The starting design is an antibody Fv set against citramalate synthase from Burkholderia, possibly just one domain of it.

Target sequence: MDDEVCTTHTHVARPRVMQTTSERYRGIVHLHRIGEDPGTSEQYDTEGDFASDVEARDAARTLARRLLEEQIQGHEKAQGID

Starting design: VH: QVQLQESGPGLVKPSETLSLTCTVSGGSVSNSKYSWGWIRQPPGKGLEWIGSIYSSGITDYNPSLKSRVTISVDTSKNQFSLKMNSMTAADTAVYYCARDNPLNPWPGVILRTNAFGYWGQGTLVTVSS VL: QSALTQPPSVSGAPGQRVAISCTGSSANIGAGHKVHWYQQLPRTAPKLLIYGNDKRLSGVPDRFSGSQSGTSASLVITGLQPEDEADYFCQSRDSSLGALVFGTGTKVTVL

Modelled complex:
């Protein structure tokens, strides 16, 4: 499971699930640029948690595809969190 | 707005354990968007990251200090804490608690950064007999 | 020794441009780790200015800009003002140390 990878010609995204409480799960994605050390990955989380790891995995996969699609313009145009 | 305030003793004897607490107001230590860190600064010198704790309970410690550091969260008091064993004069510093600075690249998505956006005012800890 | 090295001081007259270098290595900036910049006024906590190499935090004047190239980063202040007199620190992650690391600090003096 931890070997799931989505790749474009510029980036690698690794969708994962993180357990946040005994009964809650969060989708996360580790994203790094091709040619950089995977240890430099930026972590993106879904804002909400899910009741099942299956839902969290589906959300993480969706987030990974979106991140890869948005790399031309997207993730660096971020709003501050208040 | 979120505010952080350090509390604890300003004087610690050599070999004793430092115990500091950061009280969070205007936000929650259990909020899954954030992680919480401790950073120190010897008088007139640079900054050193001690460690951070994430909303999941996972800790990340500076390996140079890891053997004597414990960071923890008390959700009932909305606090997180630092314990550092075996203090020496070299540990004299201003100690800061801080919250990271996550971003929203679009609604419902959090980008985690290693930056610290909110800091307490700092508390001087002197290690002296 | 420090993983991120900065000049101890820089100075400029009001209205001038100053640049602060942050020199790293292949284990930190050169590996692709992002650089953040902090301003520390005397006897106060650091304040985040720039994150992710070049992104200004909301409320930070646009005369502050950051950049990264190779193993180094730079903070530039244009139109220097008296209130910019402070210490400035870069920050990144170092893979070989396994730690967040701060630069050695630069005192900016406004003449």
């Amino acid at each position: 499971m931890d070997d799931e990878v989505c790749t474009t010609h510029t980036h690698v995204a690794r969708p994962r699930v993180m357990q946040t409480t005994s009964e809650r799960y969060r989708g996360i994605v580790h994203l790094h640029r091709i040619g950089e050390d995977p240890g430099t990955s930026e972590q993106y989380d879904t804002e909400g948690d899910f009741a099942s790891d299956v839902e969290a995995r589906d959300a993480a996969r969706t987030l990974a595809r979106r991140l890869l699609e948005e790399q031309i313009q997207g993730h660096e145009k971020a709003q501050g969190i208040d | 707005q979120v505010q952080l305030q350090e509390s604890g003793p300003g004087l610690v004897k050599p070999s004793e354990t430092l115990s500091l607490t950061c009280t969070v107001s205007g936000g929650s230590v259990s909020n899954s968007k954030y992680s919480w860190g401790w950073i120190r600064q010897p008088p007139g010198k640079g900054l050193e990251w001690i460690g951070s704790i994430y909303s999941s309970g996972i800790t990340d410690y500076n390996p140079s200090l890891k053997s004597r550091v414990t960071i923890s969260v008390d959700t009932s008091k909305n606090q997180f804490s630092l314990k550092m064993n075996s203090m020496t004069a070299a540990d004299t510093a201003v100690y800061y608690c801080a919250r990271d600075n996550p971003l929203n690249p679009w609604p419902g998505v959090i980008l985690r950064t290693n930056a610290f956006g909110y800091w307490g005012q700092g508390t001087l800890v002197t290690v002296s007999s | 020794q420090s993983a991120l090295t900065q000049p101890p001081s820089v100075s400029g007259a009001p209205g001038q441009r100053v640049a602060i270098s942050c020199t790293g290595s292949s284990a930190n900036i050169g590996a692709g780790h992002k650089v953040h910049w902090y301003q520390q006024l005397p006897r106060t906590a650091p304040k985040l200015l720039i994150y992710g190499n070049d992104k200004r935090l909301s409320g930070v004047p646009d005369r502050f800009s950051g950049s990264q190239s190779g193993t180094s980063a730079s903070l530039v202040i244009t139109g220097l003002q008296p209130e910019d007199e402070a210490d400035y620190f870069c920050q990144s992650r170092d893979s070989s140390l396994g730690a967040l690391v701060f630069g050695t600090g630069t005192k900016v003096t406004v003449l």

Numbering runs sequentially along each chain. Antibody residues are marked HC (heavy chain) or LC (light chain), and unmarked residues belong to the target. All structures and effects come from comparing predicted interfaces, and none is measured.

CDR-H3 makes most of the contact. HC Gly108, HC Ile110 and HC Arg112 form backbone hydrogen bonds with Glu47, Asp45 and Gln43, running alongside a target strand. HC Trp106 rests against Arg66, Leu67 and Glu70 on a helix, while HC Val109 lies against Tyr44 and Leu63. HC Ser32 hydrogen-bonds to Arg26, and CDR-L1 reaches Thr40 and Glu42.

The first mutant changes HC serine 55 to tyrosine and HC leucine 111 to lysine, and is predicted to strengthen binding. In CDR-H2, the serine only grazes Arg26, whereas the tyrosine covers Met18 and Thr20 and hydrogen-bonds to Arg26. In CDR-H3, the lysine keeps the leucine's contact with Tyr44 and forms salt bridges with Glu42 and Glu76. Either could explain the gain. This mutant becomes the parent, the best design so far and the basis for further mutations.

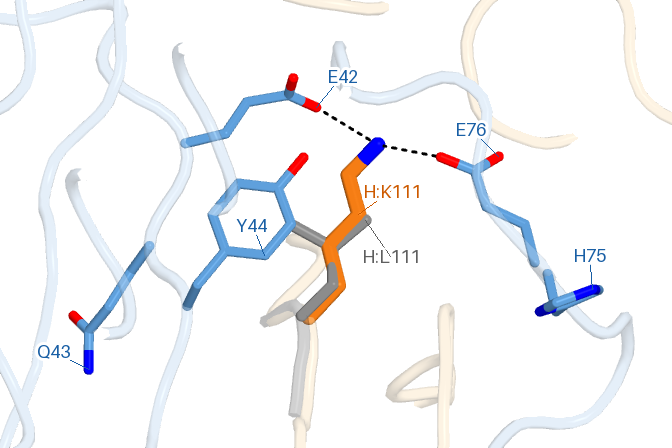
HC leucine 111 to lysine near Glu42, Tyr44 and Glu76, with the old side chain gray, the new one orange and target residues blue. Throughout, dashed lines are the polar contacts of just the one model drawn; the description keeps to bonds found in a majority of the models.

Changing HC lysine 33 to asparagine and HC asparagine 101 to alanine is predicted to strengthen binding. The CDR-H1 asparagine stays against Ile81 but gives up the lysine's salt bridge with Glu47. Position 101 goes from brushing Gly80 to no stable contact. HC Pro105 gains contact with Glu76 while CDR-H2 loses some of its hold, so the contacts do not readily explain the result. Both mutations are carried forward.

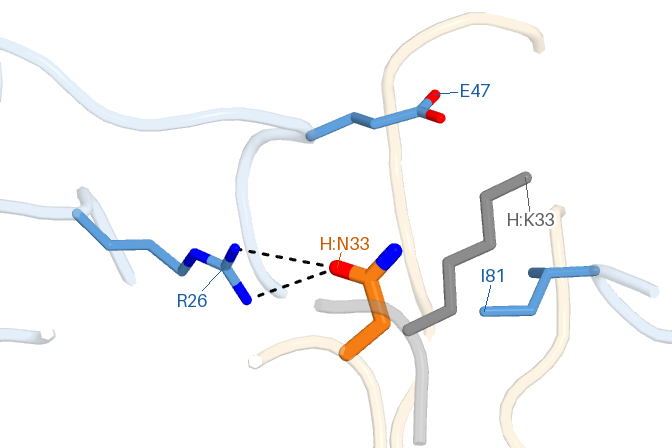
HC lysine 33 to asparagine, with Arg26, Glu47 and Ile81.

Next come HC asparagine 33 to lysine and HC lysine 111 to leucine, reversions that together are predicted to weaken binding. HC Lys33 now pairs with Asp82, but its contact with Ile81 goes, as do those of HC Tyr34 and HC Pro102. The leucine still touches Glu42 and Tyr44 but cannot form salt bridges, a plausible cost on this acidic patch. The parent stays.

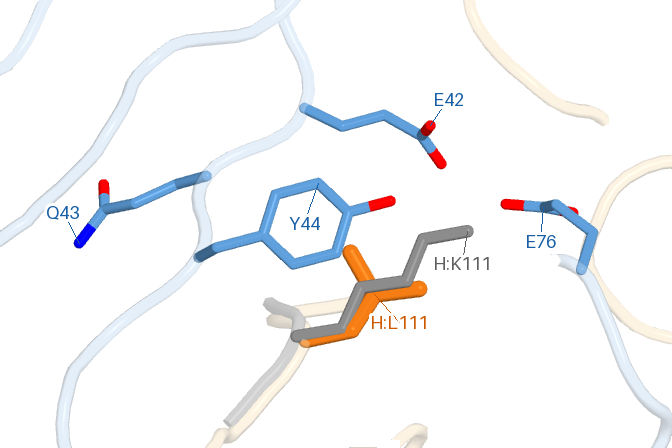
HC lysine 111 to leucine, with Glu42, Tyr44 and Glu76.

With HC tyrosine 34 to lysine and HC isoleucine 110 to lysine, predicted binding weakens sharply. Both lysines form salt bridges with Asp82, and position 110 keeps its backbone bond to Asp45. However, the tyrosine's contact with Ile81 and the isoleucine's with Glu47 disappear, and HC Pro102 leaves Ile81. Charge pairs with the target's last residue, probably a mobile one, seem a poor trade for that packing.

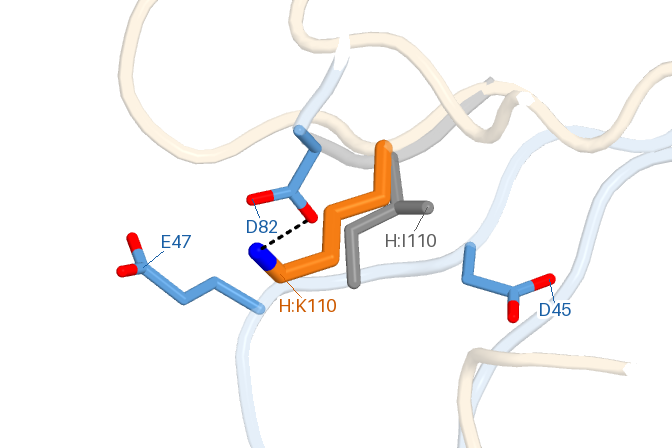
HC isoleucine 110 to lysine, with Asp45, Glu47 and Asp82.

The mutant combining HC serine 56 to threonine with LC glycine 32 to asparagine is predicted to weaken binding. The threonine meets Met18, where the serine only skims Gln19 and Thr20. The CDR-L1 position stays peripheral, near Glu36, and HC Leu103 loses Gln79. These small shifts leave the cause unclear.

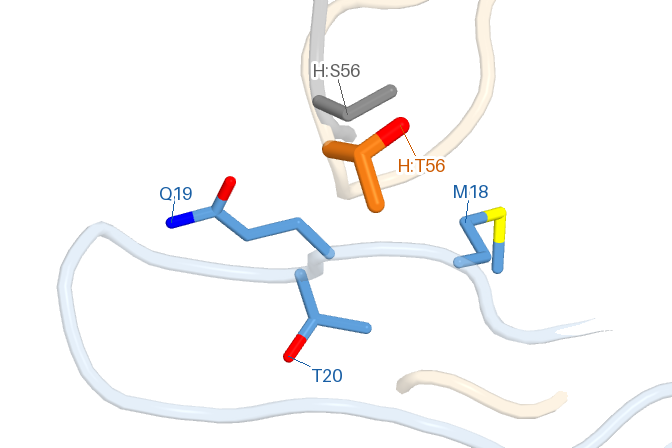
HC serine 56 to threonine, with Met18, Gln19 and Thr20.

LC alanine 31 to glycine and LC tyrosine 51 to glycine leave predicted binding about the same. Position 31 remains at the fringe of Glu36, Asp37 and Thr40, and the framework tyrosine's faint contact with Ala78 vanishes. Some CDR-H3 bonds to the target's tail also go, without evident cost. Neither side chain seems to contribute much, and the parent is retained.

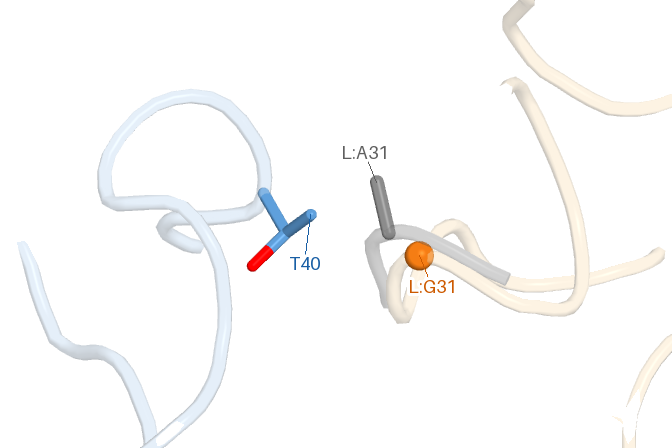
LC alanine 31 to glycine, with Thr40.

Mutating HC serine 32 to isoleucine and HC asparagine 33 to threonine weakens binding in the prediction. The isoleucine lies against Arg26 and Asp49 and keeps the backbone hydrogen bond to Arg26, but has no hydroxyl to replace the serine's side-chain bond. The threonine loses the asparagine's contact with Ile81, as does neighbouring HC Tyr34. Either the lost polar bond or the looser hold on the tail may be responsible.

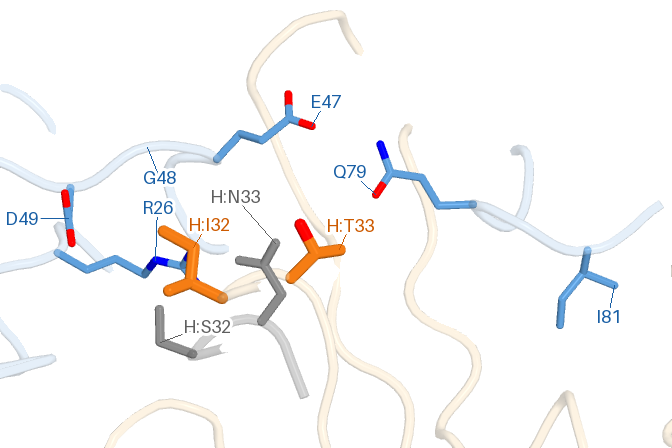
HC serine 32 to isoleucine and HC asparagine 33 to threonine, with Arg26, Glu47, Asp49 and Ile81.

For HC glycine 57 to glutamate with HC asparagine 104 to arginine, the prediction is stronger binding. Position 57 makes no lasting contact before or after. The CDR-H3 arginine keeps the backbone bond to Gln79 and exchanges contact with Ile81 for a salt bridge with Glu47, while HC Tyr55 gains a hydrogen bond to Gln43. The arginine is the likelier contributor, although it is not tested alone. This mutant is the new parent.

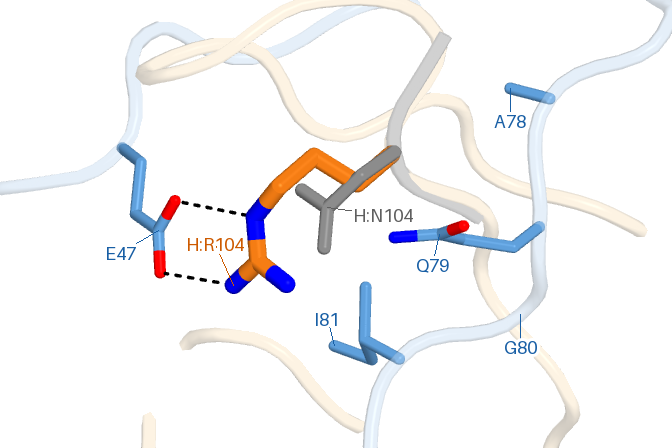
HC asparagine 104 to arginine, with Glu47, Gln79 and Ile81.

HC tyrosine 55 to lysine, together with HC arginine 104 to phenylalanine, is predicted to weaken binding greatly. The lysine still reaches Met18 and Thr20, but loses the tyrosine's hydrogen bonds to Gln43 and Asp45 and brings positive charge close to Arg26. The phenylalanine gives up both the Glu47 salt bridge and the Gln79 backbone bond. Losing polar anchors in both loops probably accounts for the large drop.

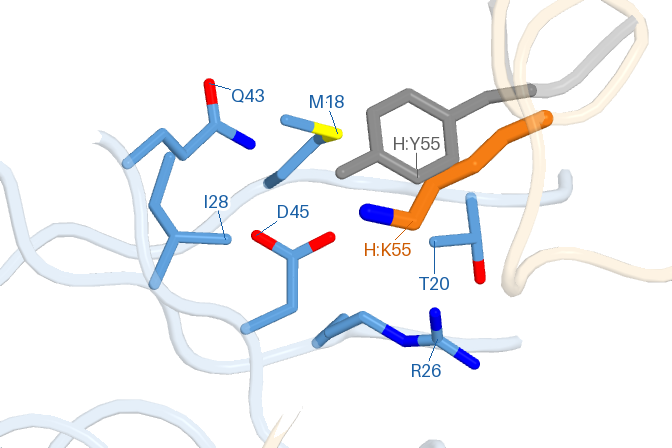
HC tyrosine 55 to lysine, with Met18, Thr20, Arg26, Gln43 and Asp45.

On the current parent, HC asparagine 33 to lysine and HC lysine 111 to leucine are again predicted to weaken binding. The asparagine's hydrogen bond to Arg26 is replaced by a salt bridge with Glu47 and contact with Ile81. The leucine once more forfeits the salt bridges with Glu42 and Glu76. Since the mutations remain paired, their shares cannot be separated.

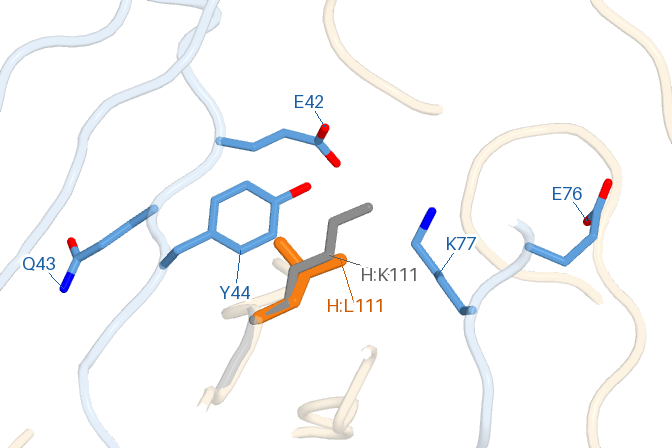
HC lysine 111 to leucine, with Glu42, Gln43, Tyr44 and Glu76.

When HC lysine 111 to alanine joins HC arginine 112 to leucine, predicted binding weakens. The alanine touches only Tyr44. The leucine keeps the packing and backbone bond with Gln43 and removes a like charge from beside Arg26. That relief apparently cannot repay the lost salt bridges with Glu42, Glu76 and Asp45.

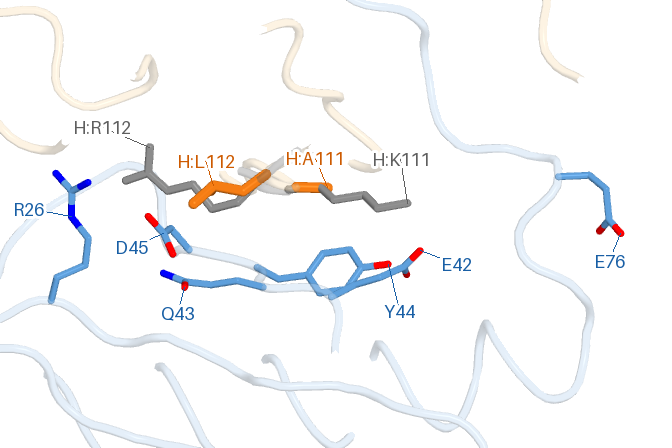
HC lysine 111 to alanine and HC arginine 112 to leucine, with Glu42, Tyr44, Asp45 and Glu76.

The mutations HC tryptophan 106 to tyrosine and HC arginine 112 to lysine make little difference to predicted binding. The tyrosine covers the same helical patch of Arg66, Leu67 and Glu70 and also reaches Glu76. The lysine preserves the Asp45 salt bridge and the Gln43 backbone bond. Each keeps the chemistry of its position, which likely explains the tolerance. Neither is adopted.

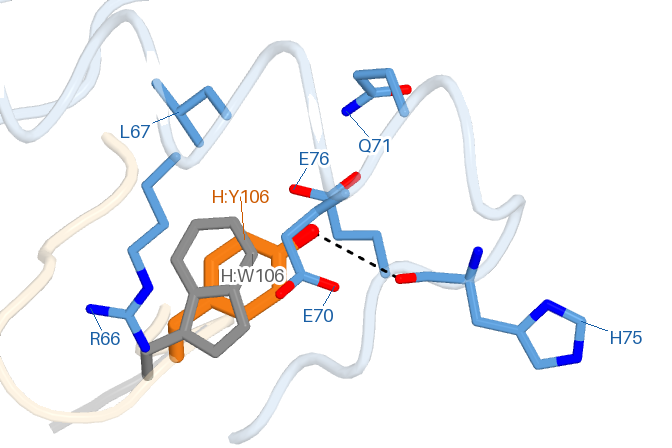
HC tryptophan 106 to tyrosine, with Arg66, Leu67, Glu70 and Glu76.

Pairing HC tyrosine 55 to tryptophan with HC arginine 99 to tyrosine is predicted to weaken binding severely. The tryptophan lies against Met18 and Arg26 but loses Thr20 and the hydrogen bonds to Gln43 and Asp45. Position 99 loses its faint contact with Ile81 and Asp82, and HC Arg104 no longer bonds to Gln79. An aromatic ring alone may be insufficient at position 55, though the mutation at 99 could also disturb CDR-H3.

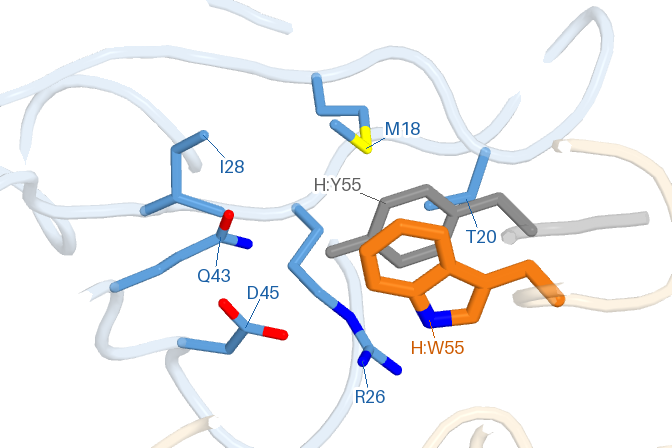
HC tyrosine 55 to tryptophan, with Met18, Thr20, Arg26, Gln43 and Asp45.

Another mutant, HC asparagine 33 to lysine with HC tyrosine 55 to serine, is expected to weaken binding. The lysine touches Glu47 in place of hydrogen-bonding to Arg26. The serine only brushes Thr20, leaving Met18, Gln43 and Asp45 out of reach. It has a hydroxyl, but seemingly lacks the length to use it.

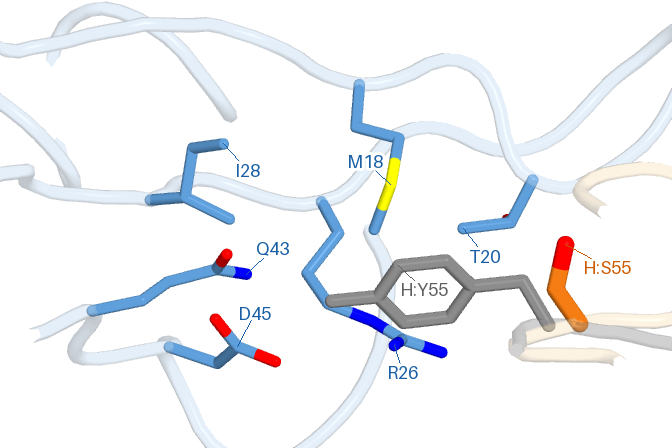
HC tyrosine 55 to serine, with Met18, Thr20, Gln43 and Asp45.

With HC leucine 103 to isoleucine and LC alanine 31 to tyrosine, predicted binding is essentially unchanged. The isoleucine settles against Gln79, which the leucine only grazes. The tyrosine extends over Asp37, Gly39 and Thr40 and hydrogen-bonds to Asp37, far more than the alanine manages. Added contact at this edge seems to bring little, and the parent stands.

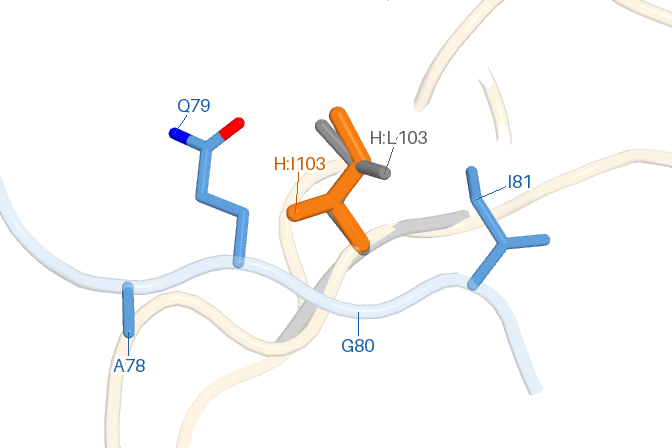
HC leucine 103 to isoleucine, with Ala78, Gln79 and Ile81.

HC serine 32 to threonine and HC tyrosine 34 to phenylalanine have no clear effect on predicted binding. The threonine keeps the backbone bond to Arg26 and adds one through its side chain. Either ring at position 34 makes only passing contact with Asp82, so the tyrosine hydroxyl appears dispensable here. These mutations are not kept.

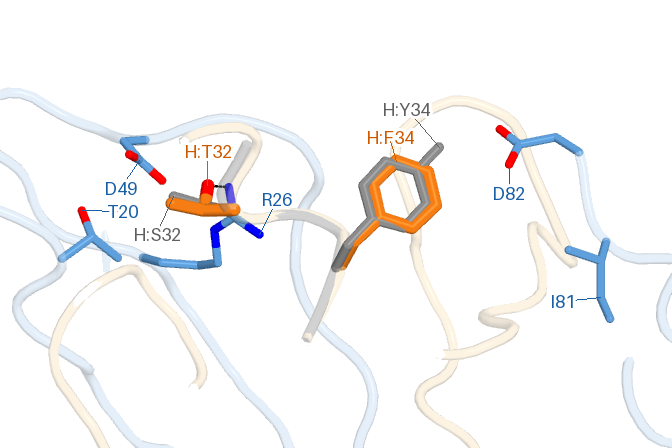
HC serine 32 to threonine and HC tyrosine 34 to phenylalanine, with Arg26, Ile81 and Asp82.

The best design is therefore the standing parent, carrying HC Asn33, HC Tyr55, HC Glu57, HC Ala101, HC Arg104 and HC Lys111. It is predicted to bind far more strongly than the start, with a confidently modelled interface.

Final design: VH: QVQLQESGPGLVKPSETLSLTCTVSGGSVSNSNYSWGWIRQPPGKGLEWIGSIYYSEITDYNPSLKSRVTISVDTSKNQFSLKMNSMTAADTAVYYCARDAPLRPWPGVIKRTNAFGYWGQGTLVTVSS VL: QSALTQPPSVSGAPGQRVAISCTGSSANIGAGHKVHWYQQLPRTAPKLLIYGNDKRLSGVPDRFSGSQSGTSASLVITGLQPEDEADYFCQSRDSSLGALVFGTGTKVTVL

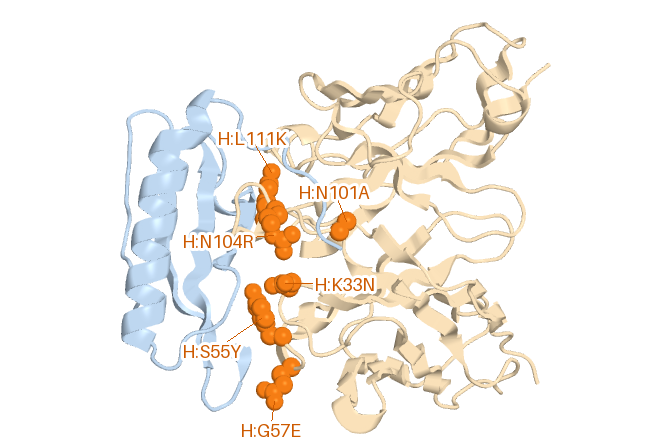
The whole final complex, with the target pale blue, the binder pale orange and side chains that differ from the start as orange spheres.

For this target, the predictions favor a CDR-H3 whose backbone pairs with Gln43, Asp45 and Glu47, with positive side chains facing the surrounding acids. That means lysine at HC 111 for Glu42 and Glu76, arginine at HC 104 for Glu47, and arginine or lysine at HC 112 for Asp45. An aromatic residue at HC 106 covers the helix, while HC Val109 and HC Ile110 supply nonpolar contact. Tyrosine at HC 55 offers both a ring for Met18 and Thr20 and a hydroxyl for Gln43 and Asp45. Small polar residues suit the Arg26 side, with serine or threonine at HC 32 and asparagine at HC 33.

Because mutations come in pairs, these single-position preferences are inferences. The predictions argue against removing the CDR-H3 charges, replacing HC Tyr55, adding positive charge beside Arg26, or trading packing for salt bridges to Asp82. Extra light-chain contact at the rim shows no predicted benefit.